Side-chain variants of a minibinder against a bacterial carrier domain-containing protein

The target was a bacterial carrier domain-containing protein, possibly a single domain of it, with the sequence: MDTDLNNISVKIKRELSDFLGIDMEDVDDETSLKEDLHMDPASITDYIEILSKAGFDTDRLDLTEIETFGDLLEALSSHT

The starting minibinder had the sequence: SAKKEFLELIEELLELAEKDPEKFKGAAANARYIYNSVVEGGYEDDEDYLERLNRFLKIQIAKVKELLANQ

Predicted complex (target, then binder):
């Protein structure tokens, strides 16, 4: 079930799909970055830096608590 | 070497983060996450992998230093 009502979510998902060379439709909130998309830690940090350069606030991300794309979205949307 | 630099960057980031633990607790958690991922994944001798992580670590260190300097 795709949602594109959130400009932030769409932009983050596009960056991920472009980074991995996959279709945006293959990513949803329950998609595991590690297990479903097979991202190793270096790929995750490369992607996080791409998001930072795109203007997202990545300084408060706790990578130990981010397993899914939805976890990433929540963390990037959180102010705490 | 990439391995030596990786260990130095991890240590530096953790030391900087301890200067204001509440503000930089995310940075400290990420440093530990990245270190553990290298050890548990067996990447200690993969220079290309470590260079990718070192790039990220350098950026994080620069951000923390800037925030500390602008206090």
């Amino acid at each position: 079930m795709d949602t594109d009502l959130n400009n932030i979510s769409v932009k983050i998902k596009r960056e991920l799909s472009d980074f991995l060379g996959i279709d945006m439709e293959d990513v949803d909130d329950e998609t595991s970055l590690k297990e479903d998309l097979h991202m190793d830690p270096a790929s995750i940090t490369d992607y996080i830096e791409i998001l930072s350069k795109a203007g997202f606030d990545t300084d408060r991300l706790d990578l130990t608590e981010i397993e899914t794309f939805g976890d990433l979205l929540e963390a990037l949307s959180s102010h705490t | 070497s990439a391995k030596k630099e990786f260990l130095e960057l991890i240590e530096e980031l953790l030391e900087l983060a301890e200067k204001d633990p509440e503000k930089f607790k995310g940075a400290a958690a990420n440093a530990r996450y990245i270190y553990n991922s290298v050890v548990e994944g067996g990447y200690e001798d993969d220079e290309d992998y470590l260079e990718r992580l070192n790039r990220f670590l350098k950026i994080q260190i620069a951000k923390v230093k800037e925030l500390l300097a602008n206090q």

All structures and binding effects described here were computed rather than measured and, however plausible, remain predictions.

1. The first candidate carried Gly26Pro in helix 2 of the binder, and the modelled interface improved greatly. Glycine had only grazed target Leu61, whereas proline lay against target Arg60 and Asp62. Its ring probably supplied contact surface that glycine, having no side chain, could not offer. This candidate became the parent sequence, the basis for further swaps and comparisons.

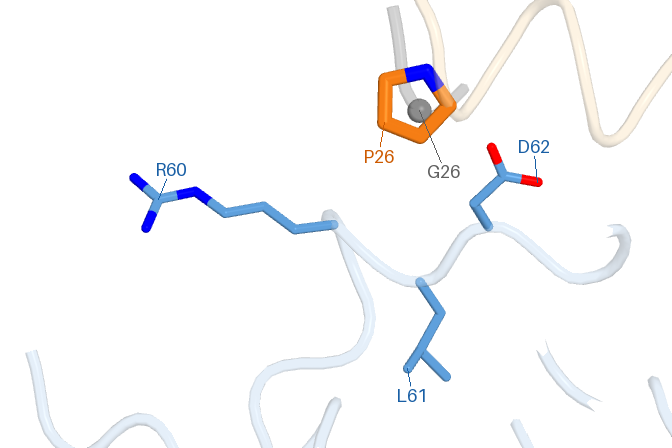
Gly26Pro beside target Arg60, Leu61 and Asp62, with the old side chain in gray, the new one in orange and target residues in blue. Here and below, any dashes link polar atoms that lie close in one sampled model; the discussion ignores those that don't recur across predictions.

2. With Asn30Tyr, one turn further along helix 2, the modelled interface deteriorated sharply. Asparagine had formed hydrogen bonds to the backbone of target Leu61 and Leu63 while resting against Leu63. The tyrosine variant could not be placed reliably on the target, so its contacts were unknown. A bulky ring probably could not stand in for a small amide so close to the target's main chain. The parent sequence was retained.

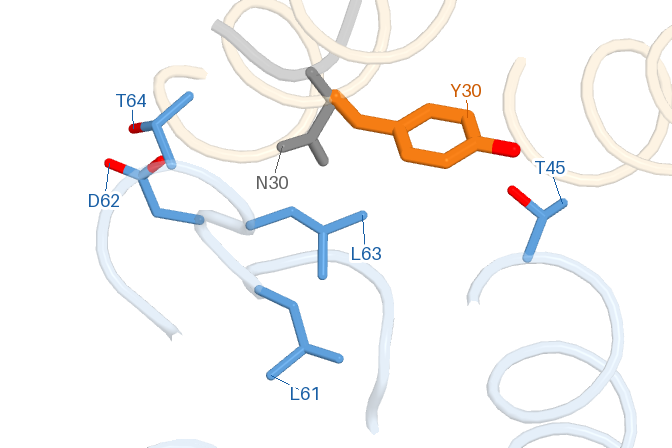
Asn30Tyr with target Thr45, Leu61, Asp62, Leu63 and Thr64.

3. Tyr33Trp in helix 2 was paired with Tyr49Arg in helix 3, and together they greatly improved the modelled interface. Tryptophan kept the tyrosine's contacts with target Leu63 and Thr64, and its larger ring also reached the nonpolar Pro41 and Ile44. Arginine still lay against target Asp40 and Ala42, but exchanged a hydrogen bond to the Ala42 backbone for a salt bridge with Asp40. Elsewhere, binder Tyr43 met target Pro41, and binder Leu53 met target Thr45. Broader hydrophobic coverage was a plausible cause, although neither swap could be credited alone. Both entered the parent sequence.

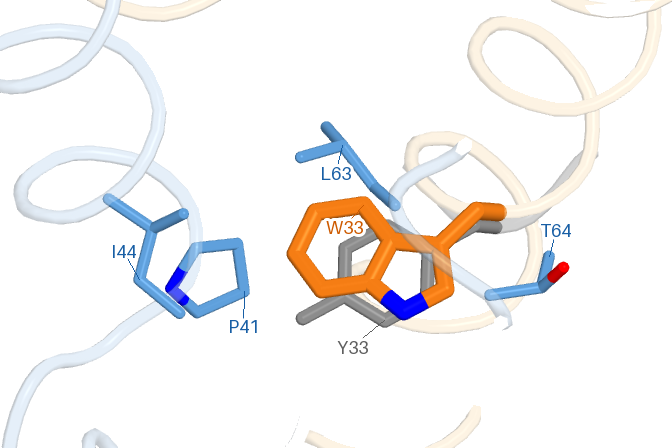
Tyr33Trp with target Pro41, Ile44, Leu63 and Thr64.

4. The next candidate combined Pro26Asn in helix 2 with Leu67Lys in helix 3, and the modelled interface improved. Where proline had rested on target Arg60, asparagine formed hydrogen bonds to the backbone of Asp59 and Arg60 and touched Leu61. Binder Leu67 had lacked a lasting partner, but lysine formed a salt bridge with target Asp59. Binder Tyr43 also gained contact with target Asp40. Either set of new polar interactions could have produced the gain, and both swaps were carried forward.

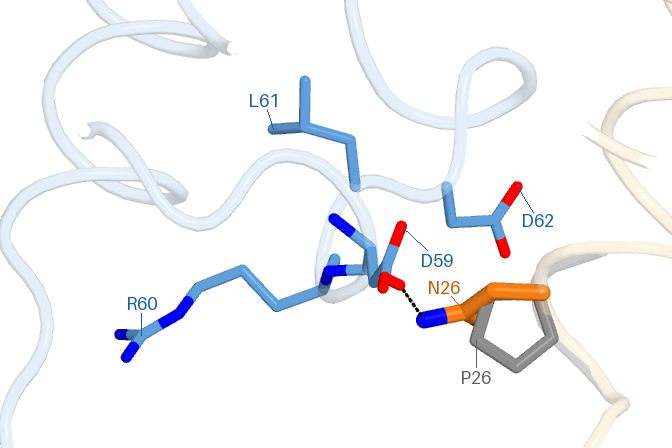
Pro26Asn alongside target Asp59, Arg60, Leu61 and Asp62.

5. When Arg49Asp and Phe56Thr were made together in helix 3, the modelled interface deteriorated. Aspartate still touched target Ala42, but put a negative charge near Asp40 in place of the salt bridge. The phenylalanine ring had spanned target Thr45, Ile48 and Glu49, of which the small threonine reached only Thr45. Target Glu49 also lost its contact with binder Ile59 and its hydrogen bond with binder Gln60. Charge repulsion and reduced packing may both have contributed, and neither swap was kept.

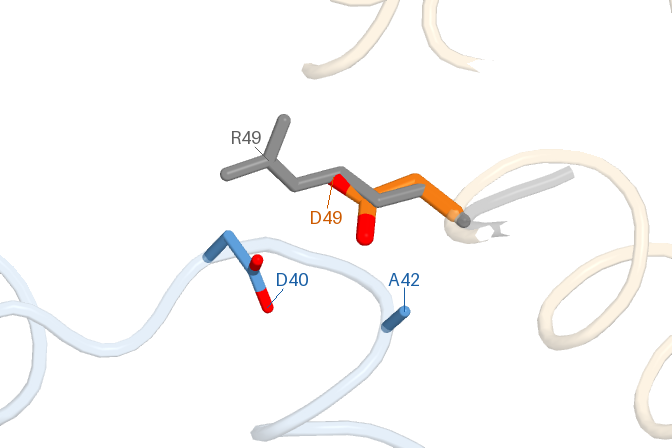
Arg49Asp with target Asp40 and Ala42.

6. The helix 2 swap Asn30Val caused a large deterioration in the modelled interface. The binder adopted a different placement, in which valine touched target Leu63 and Thr64 but made neither of the asparagine's hydrogen bonds to the Leu61 and Leu63 backbone. Valine is close to asparagine in size but has no polar group, which suggested that this position needed the amide's hydrogen bonding as well as a compact shape. The parent sequence stood.

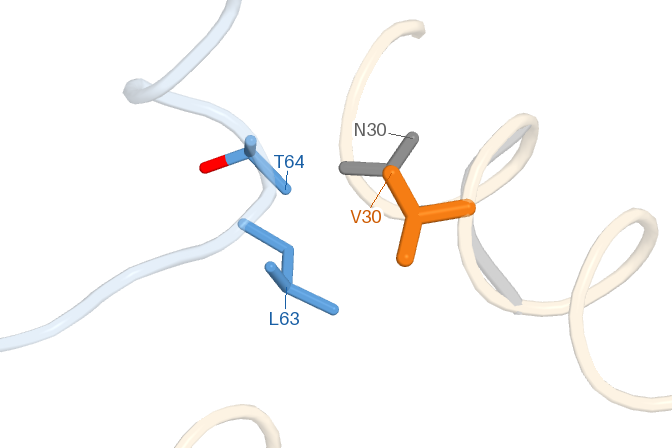
Asn30Val with target Leu63 and Thr64, the old binder superimposed on the new placement.

7. After Asn26Asp, also in helix 2, the modelled interface deteriorated severely. Asparagine had bonded to the backbone of target Asp59 and Arg60 and touched Leu61, whereas aspartate held no persistent contact. The binder shifted, and its Asn30 lost both the backbone hydrogen bonds and the contact with target Leu63. New contacts of binder Asn30, Trp33 and Ile34, with target Thr64, Asp40 and Pro41 respectively, did not compensate. A carboxylate cannot donate hydrogen bonds, but neither could the proline tolerated earlier, so negative charge near an acidic stretch of the target was probably part of the cost. The swap was discarded.

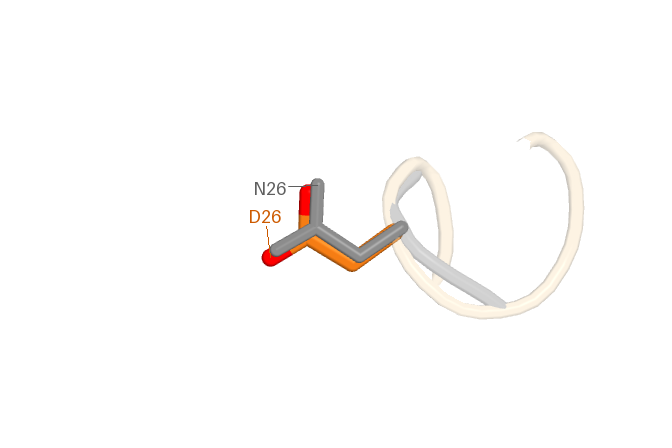
Asn26Asp with the old binder overlaid on the new placement and no target residue near enough to draw.

8. A candidate bearing Asn30Leu in helix 2 and Gln60Glu in helix 3 showed a steep deterioration of the modelled interface. The binder sat differently, with leucine against target Leu63 and Thr64 and the asparagine's backbone hydrogen bonds gone. Binder Gln60 had bonded to target Glu49, while glutamate instead touched and hydrogen-bonded to target Thr64, close to the like charge of Asp62. The result resembled that of Asn30Val, although the glutamate's share could not be separated. Neither swap was adopted.

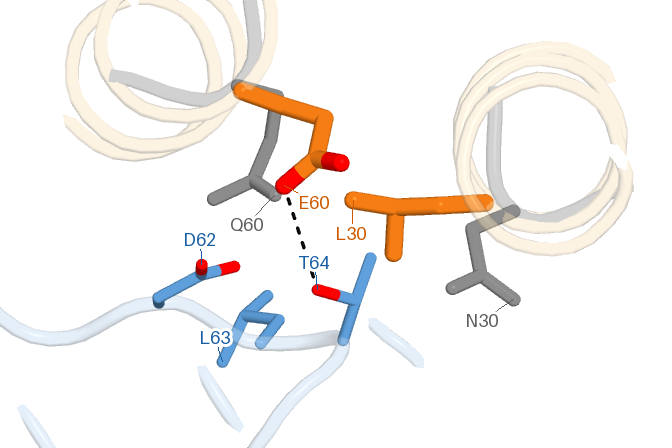
Asn30Leu and Gln60Glu with target Asp62, Leu63 and Thr64, the old binder aligned to the new placement.

9. Leu53Asp and Gln60His were introduced together in helix 3, and the modelled interface deteriorated greatly. Leucine had covered target Pro41, Ala42 and Thr45, and glutamine had bonded to target Glu49. No dependable arrangement of the new complex emerged, so contacts could not explain the outcome. Burying a carboxylate against a largely nonpolar patch would be expected to be costly, but this candidate did not isolate that effect. The parent sequence was left unchanged.

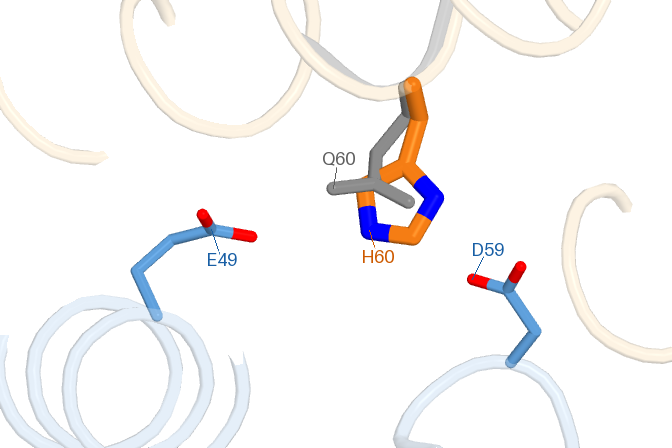
Gln60His with target Glu49 and Asp59, the variant superimposed on the earlier design's placement.

10. With the single helix 3 swap Arg49Ile, the modelled interface improved. Isoleucine kept the contacts with target Asp40 and Ala42 but gave up the salt bridge to Asp40, so the contacts alone did not account for the gain. A compact, less flexible hydrophobic side chain may have suited the surface around Ala42, and an exposed salt bridge often contributes little. Ile49 was taken into the parent sequence.

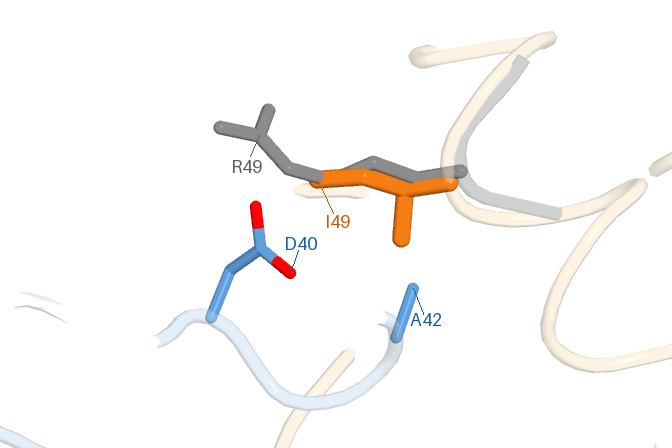
Arg49Ile beside target Asp40 and Ala42.

11. Made alone in helix 3, Gln60His left the modelled interface essentially unchanged. Histidine, which like glutamine can donate a hydrogen bond, preserved the bond to target Glu49. Its tolerance here pointed to Leu53Asp as the likelier source of the loss in candidate 9, although the parent sequence had since changed at position 49. Gln60 was retained.

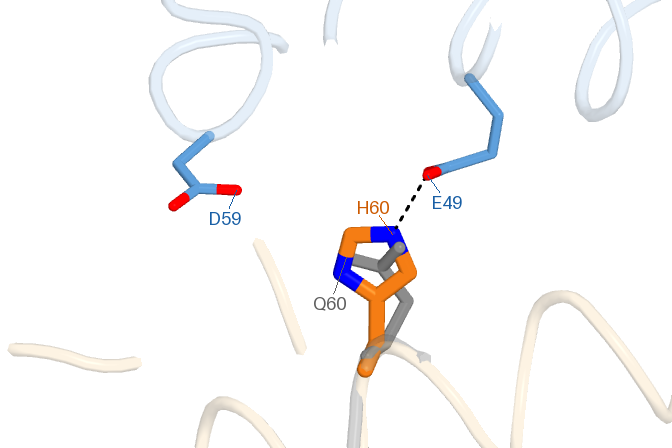
Gln60His near target Glu49 and Asp59.

12. Pairing Ala29Ser in helix 2 with Ile49Tyr in helix 3 led the modelled interface to deteriorate. Alanine had only brushed target Asp62 and Thr64, and serine formed a hydrogen bond to Asp62, which binder Asn26 now also touched. Tyrosine kept the contacts with target Asp40 and Ala42, adding Pro41 and a hydrogen bond to the Ala42 backbone. However, binder Tyr43 lost target Pro41, and binder Leu53 lost both Pro41 and Thr45. The disturbed packing may have outweighed the added bonds, though neither swap could be singled out. Both were set aside.

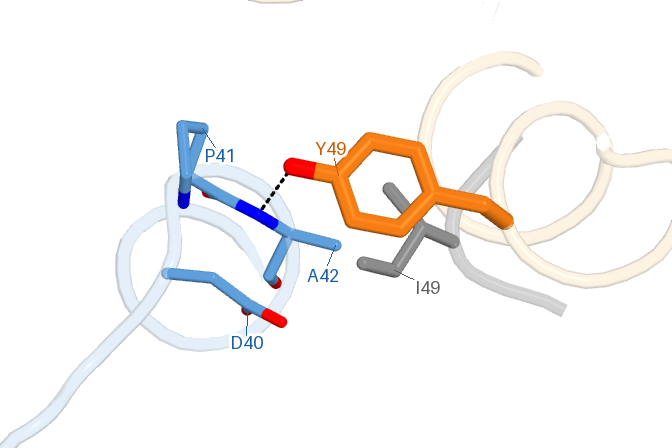
Ile49Tyr with target Asp40, Pro41 and Ala42.

13. Following Arg52Phe in helix 3, the modelled interface deteriorated. Arginine had touched target Ala42, hydrogen-bonded to Ser43 and formed a salt bridge with Asp46, whereas phenylalanine kept only the Ala42 contact. Binder Lys63 gained a salt bridge with target Glu49, but binder Phe56 parted from target Ile48. Unlike position 49, this site appeared to benefit from arginine's charged, hydrogen-bonding tip. Arg52 stayed in the parent sequence.

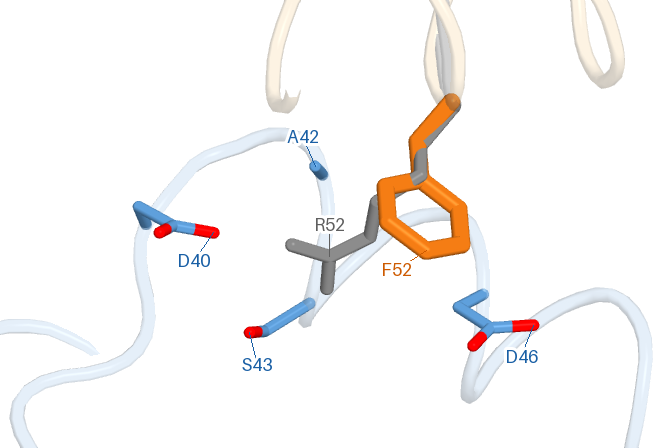
Arg52Phe with target Asp40, Ala42, Ser43 and Asp46.

14. The helix 3 swap Gln60Leu made no appreciable difference to the modelled interface. Leucine gave up the hydrogen bond to target Glu49 and found no stable contact in its place. That bond therefore seemed to contribute little, perhaps because water could satisfy the glutamate equally well. The swap was not carried forward.

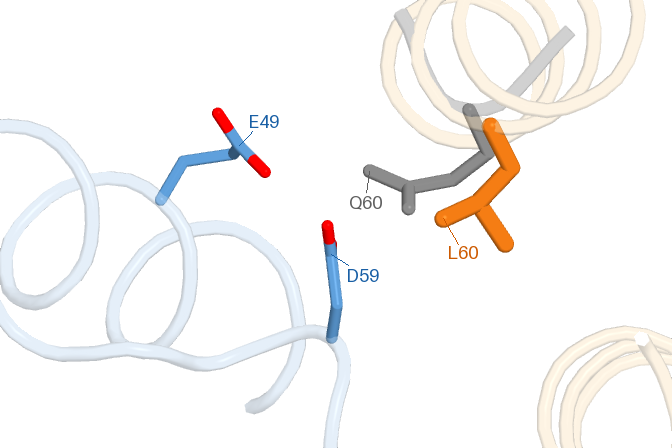
Gln60Leu with target Glu49 and Asp59.

15. Tyr43Glu, in a binder loop, was combined with Arg52Thr in helix 3, and the modelled interface deteriorated. Tyrosine had rested on target Asp40 and Pro41, while glutamate kept only Pro41 and brought its negative charge near Asp40. The short threonine touched target Ala42 but lacked the arginine's links to Ser43 and Asp46. This loss echoed Arg52Phe, although repulsion from the loop could also have contributed. The parent sequence was kept.

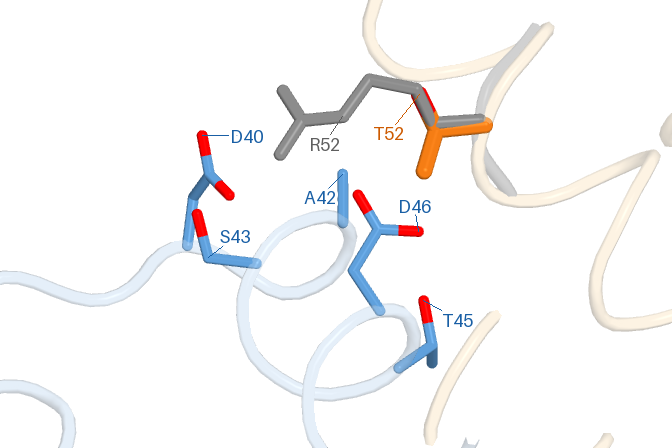
Arg52Thr with target Asp40, Ala42, Ser43, Thr45 and Asp46.

16. With Ala62Glu in helix 3, the modelled interface remained much as it had been. Neither alanine nor glutamate made sustained contact with the target. An added negative charge thus appeared acceptable at a position outside the binding surface. The parent sequence retained Ala62.

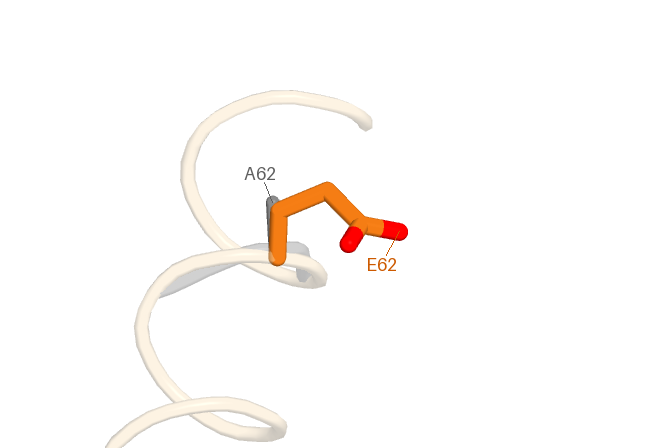
Ala62Glu, with no target residue close enough to be shown.

17. The candidate carrying Leu53His in helix 3 showed a deterioration of the modelled interface. Histidine maintained the leucine's contacts with target Pro41 and Ala42 but lost Thr45. A flat, polar ring probably fitted this patch less well than a branched hydrocarbon, a reading consistent with the candidate that contained Leu53Asp. Leu53 was retained.

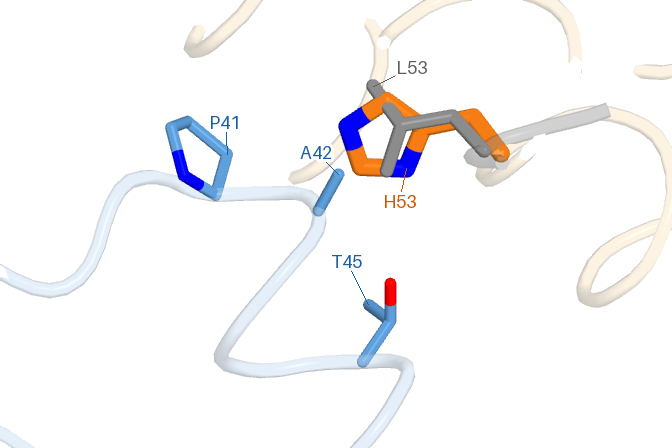
Leu53His with target Pro41, Ala42 and Thr45.

The highest-ranked design was candidate 10, with the sequence: SAKKEFLELIEELLELAEKDPEKFKNAAANARWIYNSVVEGGYEDDEDILERLNRFLKIQIAKVKEKLANQ

It differed from the start by Gly26Asn, Tyr33Trp, Tyr49Ile and Leu67Lys. Its modelled interface was greatly improved over the starting one and was predicted with confidence.

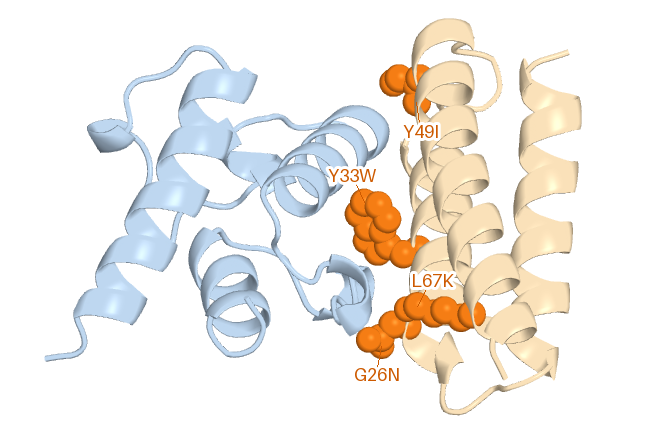
The whole final complex, with the target in pale blue, the binder in pale orange and the side chains that differ from the start as orange spheres.

Taken together, the predictions favored a binder that met the target's exposed backbone with small neutral amides. In helix 2, Asn26 bonded to the main chain of target Arg60, and Asn30 to that of Leu61 and Leu63. Every candidate that replaced Asn30 fared far worse. Over the target surface from Pro41 to Ile48, the favored side chains were hydrophobic: branched aliphatic residues at binder positions 49 and 53, and large aromatic rings at 33 and 56, with Tyr43 alongside. The evidence for these rings came only from paired swaps.

Around that patch, the predictions favored positive charge facing the target's acids, with binder Arg52 opposite Asp46 and binder Lys63 and Lys67 opposite Asp59, although Lys63 was never varied and Lys67 was not tested alone. Target Asp40 needed no such partner at binder position 49. Binder position 60 tolerated histidine or leucine, and position 62 tolerated glutamate. The predictions disfavored aromatic or aliphatic replacements for Asn30, polar residues at 53, loss of the arginine at 52 and aspartate at 26. Less certainly, they also disfavored acidic side chains at binder positions 43 and 49, where these faced the target's Asp40.